Interviewer: The target is a metal-sulfur cluster biosynthetic enzyme from Prolixibacteraceae.

Target sequence: MYNPEMSAMWAYNGTRRITKPEKDQIKMRDINKIKEQISKVMHPAIDCSLVDLGMVQDIELYTDEVLILTFVFPFPNIPIADKLISSVENVVKSQGLEMQYIVRVMKAEEKKNFLKMEKAAWKGGTASCSC

Starting nanobody sequence: DVQLVESGGGSVQAGGSLRLSCAASGKTFRIFAMGWFRQAPGKEREGVAAGLRYTGRTYYADSVKGRFTVSLDNAENTVYLQMNSLKPEDTALYYCAAWRGIDESNPFSEDADYWGQGTQVTVSS

This is the structural model for those sequences.
Amino acid sequence: MYNPEMSAMWAYNGTRRITKPEKDQIKMRDINKIKEQISKVMHPAIDCSLVDLGMVQDIELYTDEVLILTFVFPFPNIPIADKLISSVENVVKSQGLEMQYIVRVMKAEEKKNFLKMEKAAWKGGTASCSC
Amino acid sequence: DVQLVESGGGSVQAGGSLRLSCAASGKTFRIFAMGWFRQAPGKEREGVAAGLRYTGRTYYADSVKGRFTVSLDNAENTVYLQMNSLKPEDTALYYCAAWRGIDESNPFSEDADYWGQGTQVTVSS
Repeated sequence: MYNPEMSAMWAYNGTRRITKPEKDQIKMRDINKIKEQISKVMHPAIDCSLVDLGMVQDIELYTDEVLILTFVFPFPNIPIADKLISSVENVVKSQGLEMQYIVRVMKAEEKKNFLKMEKAAWKGGTASCSC
Repeated sequence: DVQLVESGGGSVQAGGSLRLSCAASGKTFRIFAMGWFRQAPGKEREGVAAGLRYTGRTYYADSVKGRFTVSLDNAENTVYLQMNSLKPEDTALYYCAAWRGIDESNPFSEDADYWGQGTQVTVSS
């Protein structure tokens, strides 16, 4: 998508070029660490994370300041949309990043999987999400 | 903070063309999408066109499809609205808007994060 282009731009930083940059020697964010933190955000009513439910997808760094991701909801205008978005945004901001996002509705296959997990983990069910 | 400033409004005869511009300044890295709304006298404000900054995807109201074109210049943090084949019904105050996120099922949400002051477009018959 757009991550490789952003990485190339950062490698040409100032008058001092990094001809053979080591990942540890340049100030670049670790997207896997950021993804791990986001994956801990739980649904308020389902005993499963938003990522495992398929409600947060396509997490990518656009720049060293901006993270872009997609919220995927089972129907338009879900009542808790703002709450879900805020809970993920709080985690993203704790990493020093600005969150940008797309919201879309689940495709049929995504909704089928979501409903299966919701049924298994709703209202404090003992079955955990096998995500 | 982000500030949006519109320009390019004015008066034109029906069938004419105008090009609106909206320049963003400040913390522009916060902008994911930019677009246009309009409000005619005695009517509710309506979405006109919007574009996503990084994907190039665009959205249009049915009433302007084929006549209006939205485009973004990411380097200048500017959104444009090219308005062709203008009709008296297009007379309105045109507002620039910007979003941190966009809902693909309702891309013209009036809860935009940033708004301009508006620029008047008047189309005479």

Designer: All structures and binding outcomes here are computed predictions, not measurements.

Interviewer: Numbering each chain sequentially, suppose the starting design, our template, acquires F32L in CDR1. Which way would binding move?

Designer: Probably nowhere; the prediction stays about flat, so the template is unchanged. Binder Phe32 rests against target Ile68, Gln100 and Ile102. The smaller leucine keeps only the Gln100 contact and the pose shifts, which suggests that the ring's extra packing is dispensable.

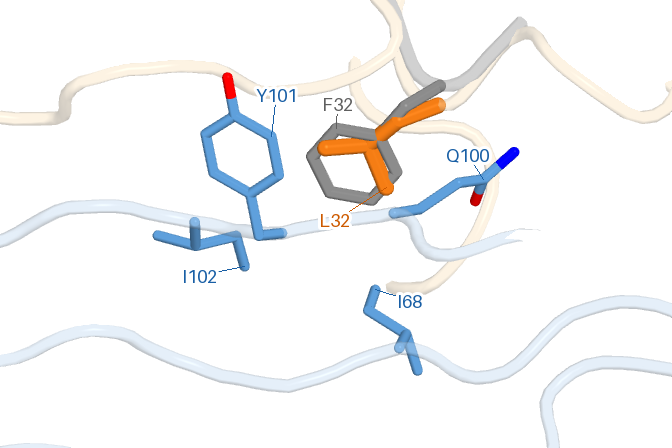
F32L beside target Ile68, Gln100, Tyr101 and Ile102, with the old side chain gray, the new one orange and target residues blue. Only one of the repeated predictions is pictured each time, with dashes for its possible hydrogen bonds; the text goes by what most predictions agree on, which may be fewer bonds.

Interviewer: Does D103I, in CDR3, disrupt association with the target?

Designer: Yes, predicted association weakens, and the mutation is dropped. Binder Asp103 packs against target Val103, as does the isoleucine, though in a shifted pose. A hydrophobic side chain might seem a better partner for valine, so that contact doesn't explain the loss.

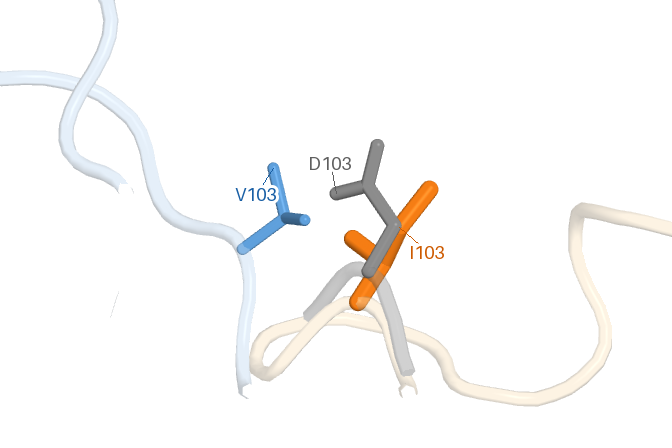
D103I beside target Val103.

Interviewer: Any binding penalty from combining I31V, Y54P and G101I?

Designer: Yes, a large predicted penalty, so the template stays. Binder Ile31 makes a backbone hydrogen bond to target Gln100, Tyr54 in CDR2 lies against target Tyr62, and Gly101 grazes target Tyr101. The variant cannot be placed reliably on the target. Adding proline or replacing glycine could distort a loop, but no single mutation can be blamed.

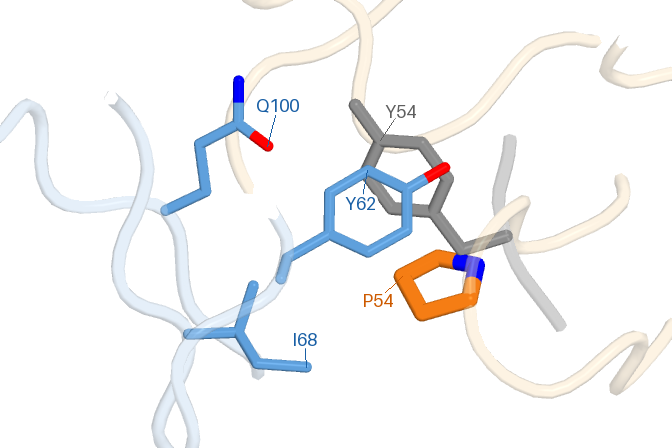
Y54P with target Tyr62, Ile68 and Gln100.

Interviewer: Up, down or flat: binding after F29L, Y54M and R100S?

Designer: Down in the prediction, and none is kept. Binder Leu29 still meets target Val66 and Gln100 but trades Glu98 for Glu65, while binder Met54 stays against target Tyr62. Binder Ser100 preserves the backbone hydrogen bonding with target Tyr101 but loses arginine's salt bridges to target Glu89 and Glu98. The pose also moves, leaving binder Arg30 near the likewise positive target Lys93. Poorer charge pairing is a plausible cause, though this trial doesn't isolate it.

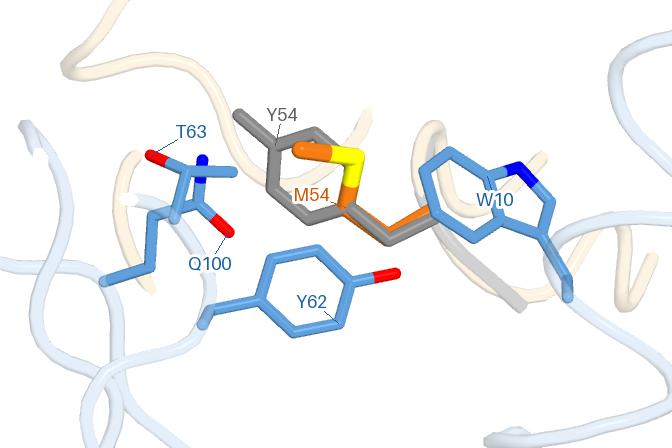
Y54M with target Trp10, Tyr62, Thr63 and Gln100, the old binder laid onto the new pose.

Interviewer: If the template acquires D103E, where would binding go?

Designer: Sharply downward, most likely, so the aspartate stays. Binder Asp103 sits against target Val103, whereas the glutamate variant has no dependable pose. The charge is the same and the side chain only a methylene longer, which suggests that length or geometry matters here.

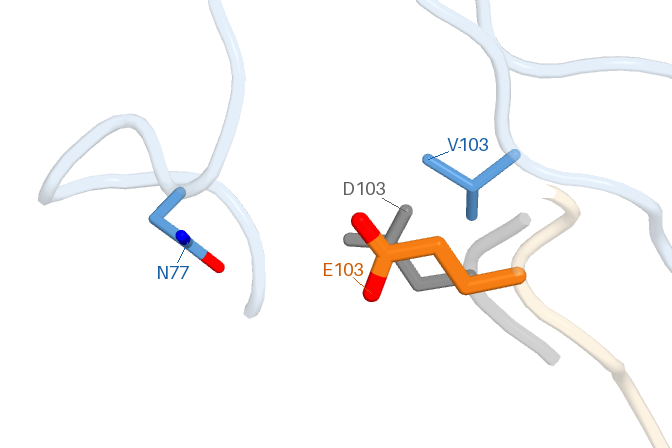
D103E with target Asn77 and Val103.

Interviewer: Does Y54V disrupt association?

Designer: Yes, modelled association is badly disrupted, and the mutation is discarded. Binder Tyr54 packs against target Tyr62, but with valine the binder's placement becomes uncertain. A short, branched side chain may be unable to reach that ring.

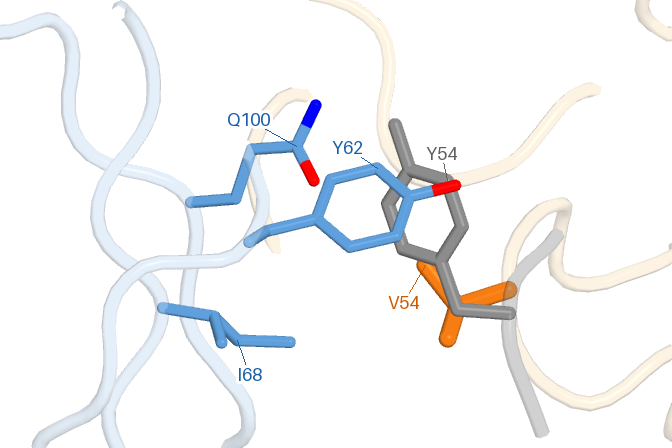
Y54V with target Tyr62, Ile68 and Gln100.

Interviewer: Any binding penalty from Y54R?

Designer: None; it's a predicted bonus, and this variant becomes the template. Binder Arg54 keeps the packing against target Tyr62, adds target Ile68 and forms a salt bridge with target Glu60. Its long hydrocarbon stem seems to stand in for the ring while its positive tip reaches the acidic neighbor.

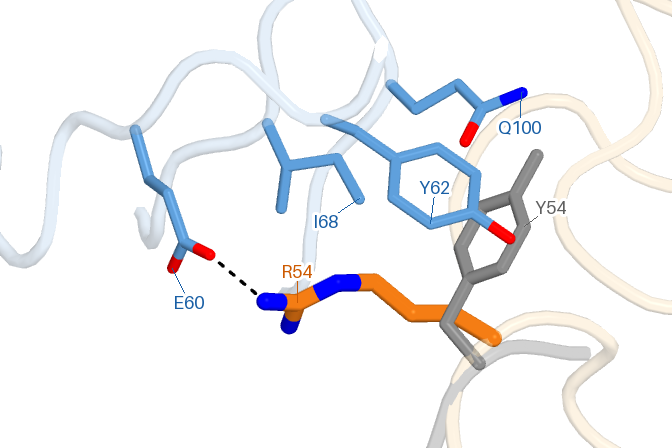
Y54R with target Glu60, Tyr62, Ile68 and Gln100.

Interviewer: Is binding up, down or flat after R30W in CDR1?

Designer: Far down, as computed, so the template keeps its arginine. Binder Arg30 both packs against target Glu98 and forms a salt bridge with it. With tryptophan, no convincing pose emerges. A bulky, neutral ring cannot replace that charge pair, and either its size or the lost charge could be responsible.

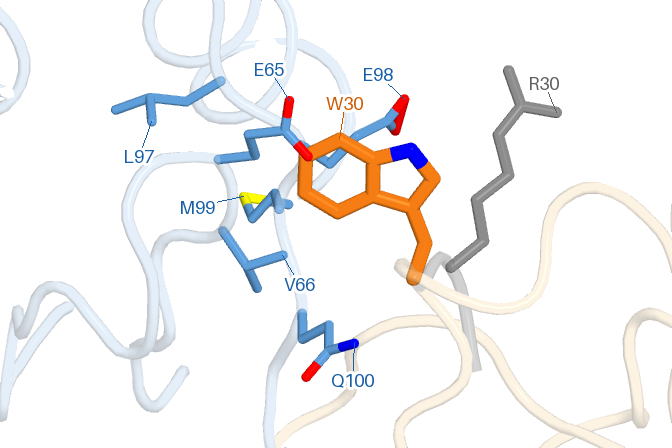
R30W near target Glu65, Val66, Glu98 and Gln100, the variant laid onto the template's pose.

Interviewer: Imagine the template takes F32Y, R54Y and D103Y together. Which direction would binding move?

Designer: Steeply downward, the prediction says, and the set is dropped. In the template, binder Phe32 meets target Ile68, Gln100 and Ile102, binder Arg54 pairs with target Glu60, and binder Asp103 touches target Val103. The variant has no trustworthy pose. Restoring Tyr54 undoes an earlier gain, but the starting design docks with that residue, so the other tyrosines probably contribute.

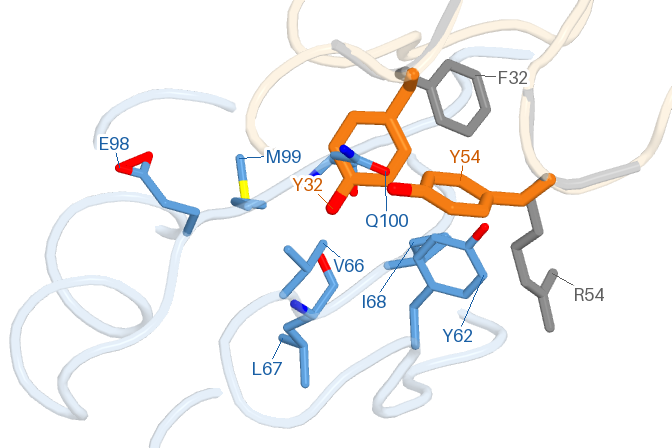
R54Y and F32Y near target Tyr62, Val66, Ile68 and Gln100, the variant laid onto the template's pose.

Interviewer: Do R100K, I102G and D103R, all in CDR3, disrupt association?

Designer: Yes, severely in the prediction, and the template stands. Binder Arg100 pairs with target Glu89, and the backbones of binder Arg100 and Ile102 hydrogen-bond along the target strand carrying Tyr101 and Val103, where binder Asp103 also rests. After the mutations, the binder finds no reliable seat. Lysine shortens the charged side chain, glycine may loosen the backbone, and Arg103 reverses a charge and adds bulk. Any of these could matter.

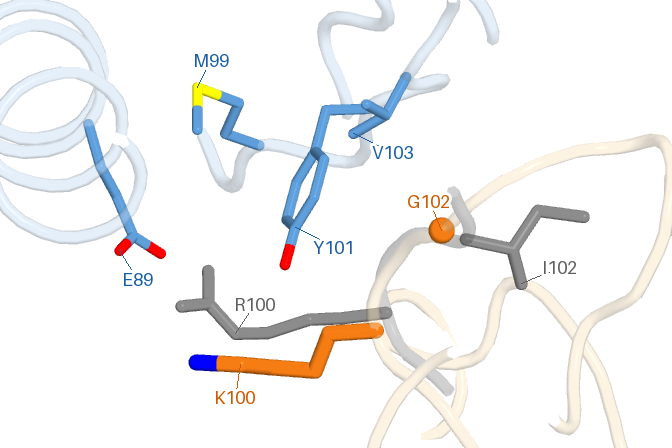
R100K and I102G with target Glu89, Met99, Tyr101 and Val103.

Interviewer: Is there a binding penalty from F32W, G101D and I102G?

Designer: Yes, a heavy one is expected, so none carries forward. Binder Phe32 lies against target Ile68, Gln100 and Ile102, binder Gly101 skims target Tyr101, and binder Ile102 pairs with the target's backbone. The variant's position is too uncertain to read new contacts. Tryptophan might crowd its site, or the CDR3 mutations might unsettle the strand pairing.

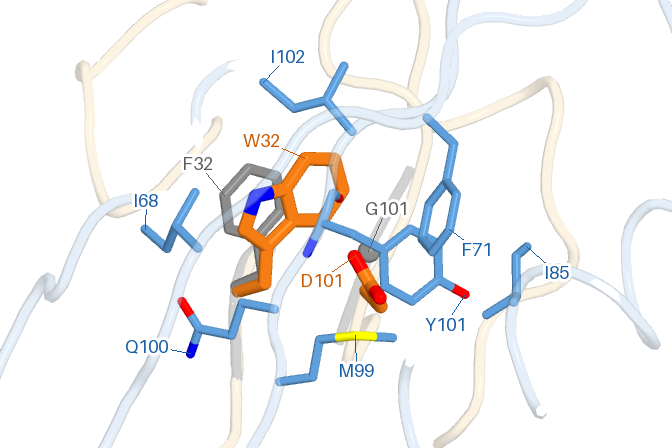
F32W and G101D near target Ile68, Gln100, Tyr101 and Ile102, the variant laid onto the template's pose.

Interviewer: Up, down or flat: binding after F32L, T55G and D103N?

Designer: Up, by prediction, and all three join Arg54 in the template. Binder Leu32 holds target Gln100 and Ile102 but lets go of Ile68. Binder position 55 has no consistent target contact before or after, and binder Asn103 only brushes target Val103, where aspartate packed. These lighter contacts don't explain the gain. F32L alone is about neutral in the starting design, but the credit here belongs to the set.

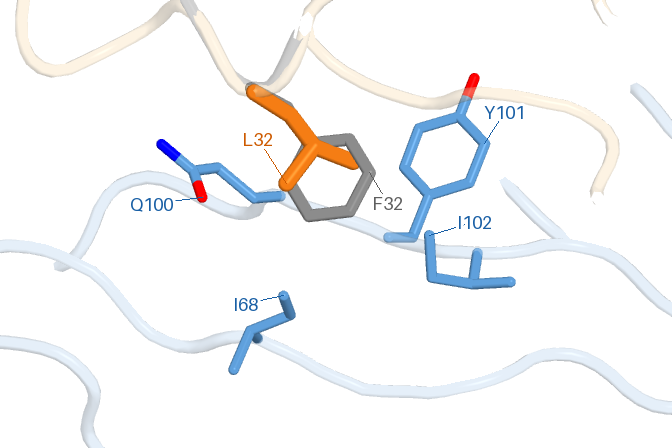
F32L with target Ile68, Gln100, Tyr101 and Ile102.

Interviewer: Were this template to acquire R100Y, N103I and E104F, which way would binding move?

Designer: Far downward, most likely, so they are left out. Binder Arg100 forms a salt bridge with target Glu89, and Asn103 lightly touches target Val103. Binder Glu104 pairs its backbone with target Val103 and lies against target Arg104. The variant yields no credible pose. Aromatic rings remove charges that complement the target, and isoleucine at 103 is already unfavorable alone in the starting design, so there are several possible causes.

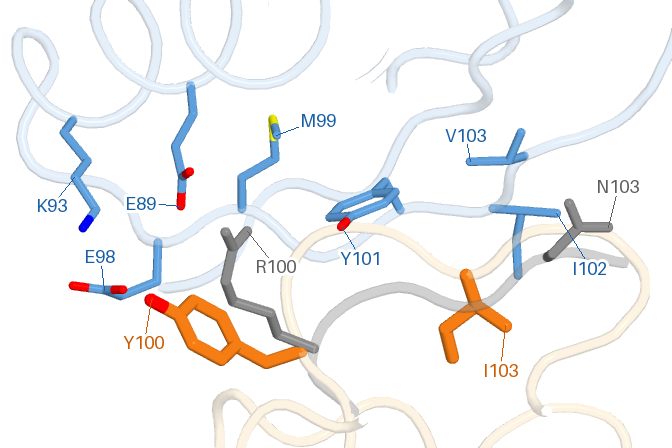
R100Y and N103I near target Glu89, Lys93, Tyr101 and Val103, the variant laid onto the template's pose.

Interviewer: Does combining R30Y, R100Q and G101V disrupt association?

Designer: Yes, predicted association suffers greatly, and the template is retained. Binder Arg30 and Arg100 pair with target Glu98 and Glu89 respectively, while binder Gly101 just reaches target Tyr101. No clear docking arrangement survives. Neutral replacements cannot make those salt bridges, which probably hurts, although valine may also strain the loop.

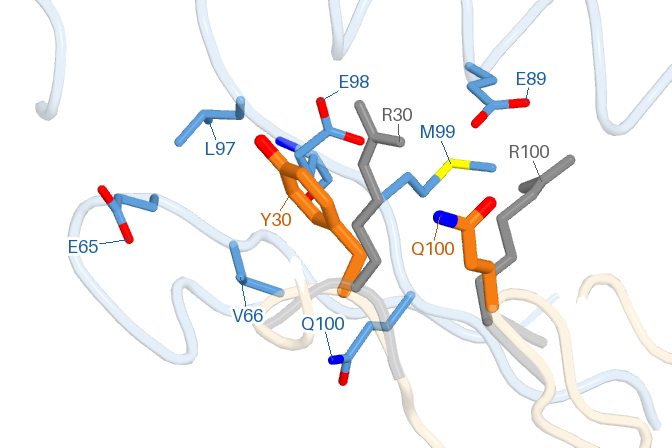
R30Y and R100Q near target Val66, Glu89, Glu98 and Gln100, the variant laid onto the template's pose.

Interviewer: Any binding penalty from A112P, farther along CDR3?

Designer: Essentially none is predicted, and no bonus either, so alanine stays. Neither residue at binder position 112 makes lasting contact with the target, and the loop appears to tolerate proline's rigidity there.

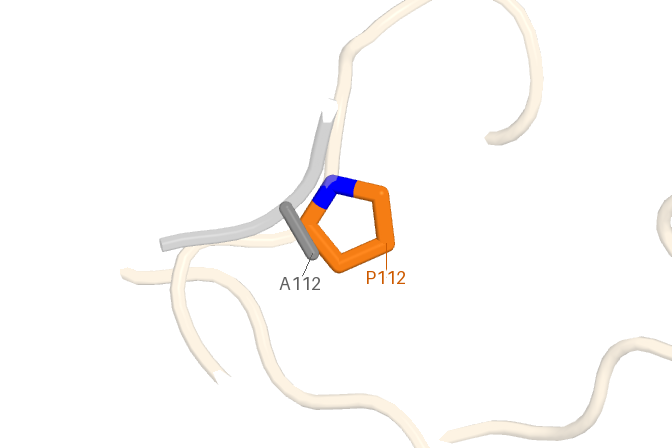
A112P, with no target residue close enough to be drawn.

Interviewer: And after G56D, E110L and Y114Q, is binding up, down or flat?

Designer: Up in the prediction, making this the new template. Binder positions 56, in CDR2, and 114, in CDR3, have no persistent target contact before or after. Nor does binder Glu110, but Leu110 lightly touches target Tyr101 and Val103. Leucine may suit that nonpolar patch better than a charged residue does, yet the contact is slight and the mutations' effects cannot be separated.

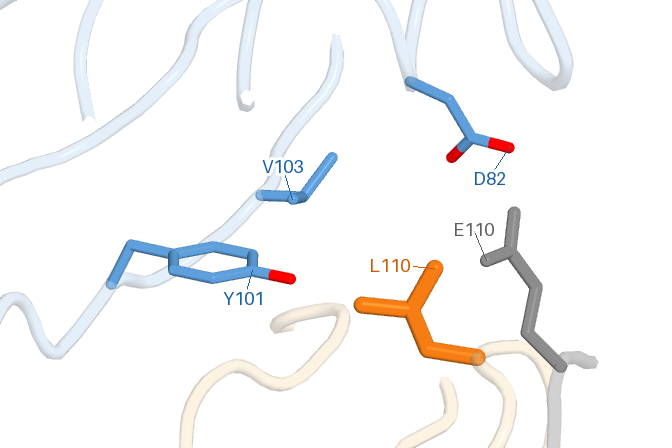
E110L with target Asp82, Tyr101 and Val103.

Interviewer: Which design is best overall?

Designer: The one carrying F32L, Y54R, T55G, G56D, D103N, E110L and Y114Q. Its predicted binding is far better than the starting design's, and its interface is modelled with confidence.

Final sequence: DVQLVESGGGSVQAGGSLRLSCAASGKTFRILAMGWFRQAPGKEREGVAAGLRRGDRTYYADSVKGRFTVSLDNAENTVYLQMNSLKPEDTALYYCAAWRGINESNPFSLDADQWGQGTQVTVSS

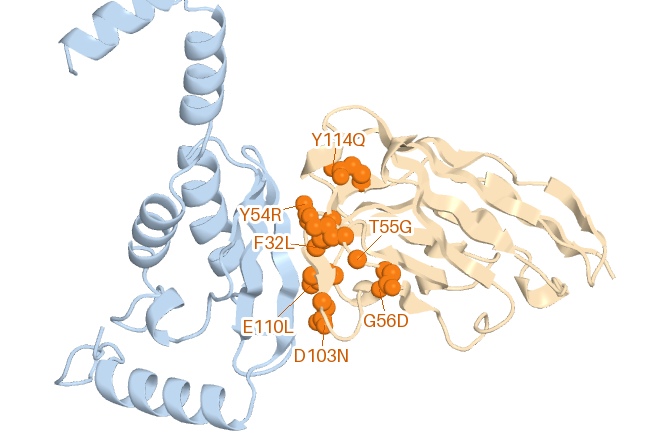
The whole final complex, with the target pale blue, the binder pale orange and side chains that differ from the start as orange spheres.

Interviewer: What does this target want from a binder?

Designer: The predictions favor a CDR3 that runs along the target's strand, with binder Arg100, Ile102 and Glu104 pairing backbone to backbone with the stretch from target Tyr101 to Val103. In CDR1, binder Phe29 and Ile31 make backbone hydrogen bonds to target Gln100, and Phe29 covers target Val66 and Glu98. Either leucine or phenylalanine serves at binder position 32.

They also favor arginine at binder positions 30 and 100, facing target Glu98 and Glu89, though only position 30 is tested alone. Binder position 54 seems to need reach toward target Tyr62, and arginine does best. Its salt bridge to target Glu60 is absent from the final model, so the packing is the more consistent feature. Binder position 103 appears to suit a short, polar aspartate or asparagine.

The predictions argue against tryptophan at binder position 30, valine at 54, and glutamate or isoleucine at 103. Replacing binder Gly101 or putting glycine at 102 also looks risky, though that evidence comes only from combined mutations.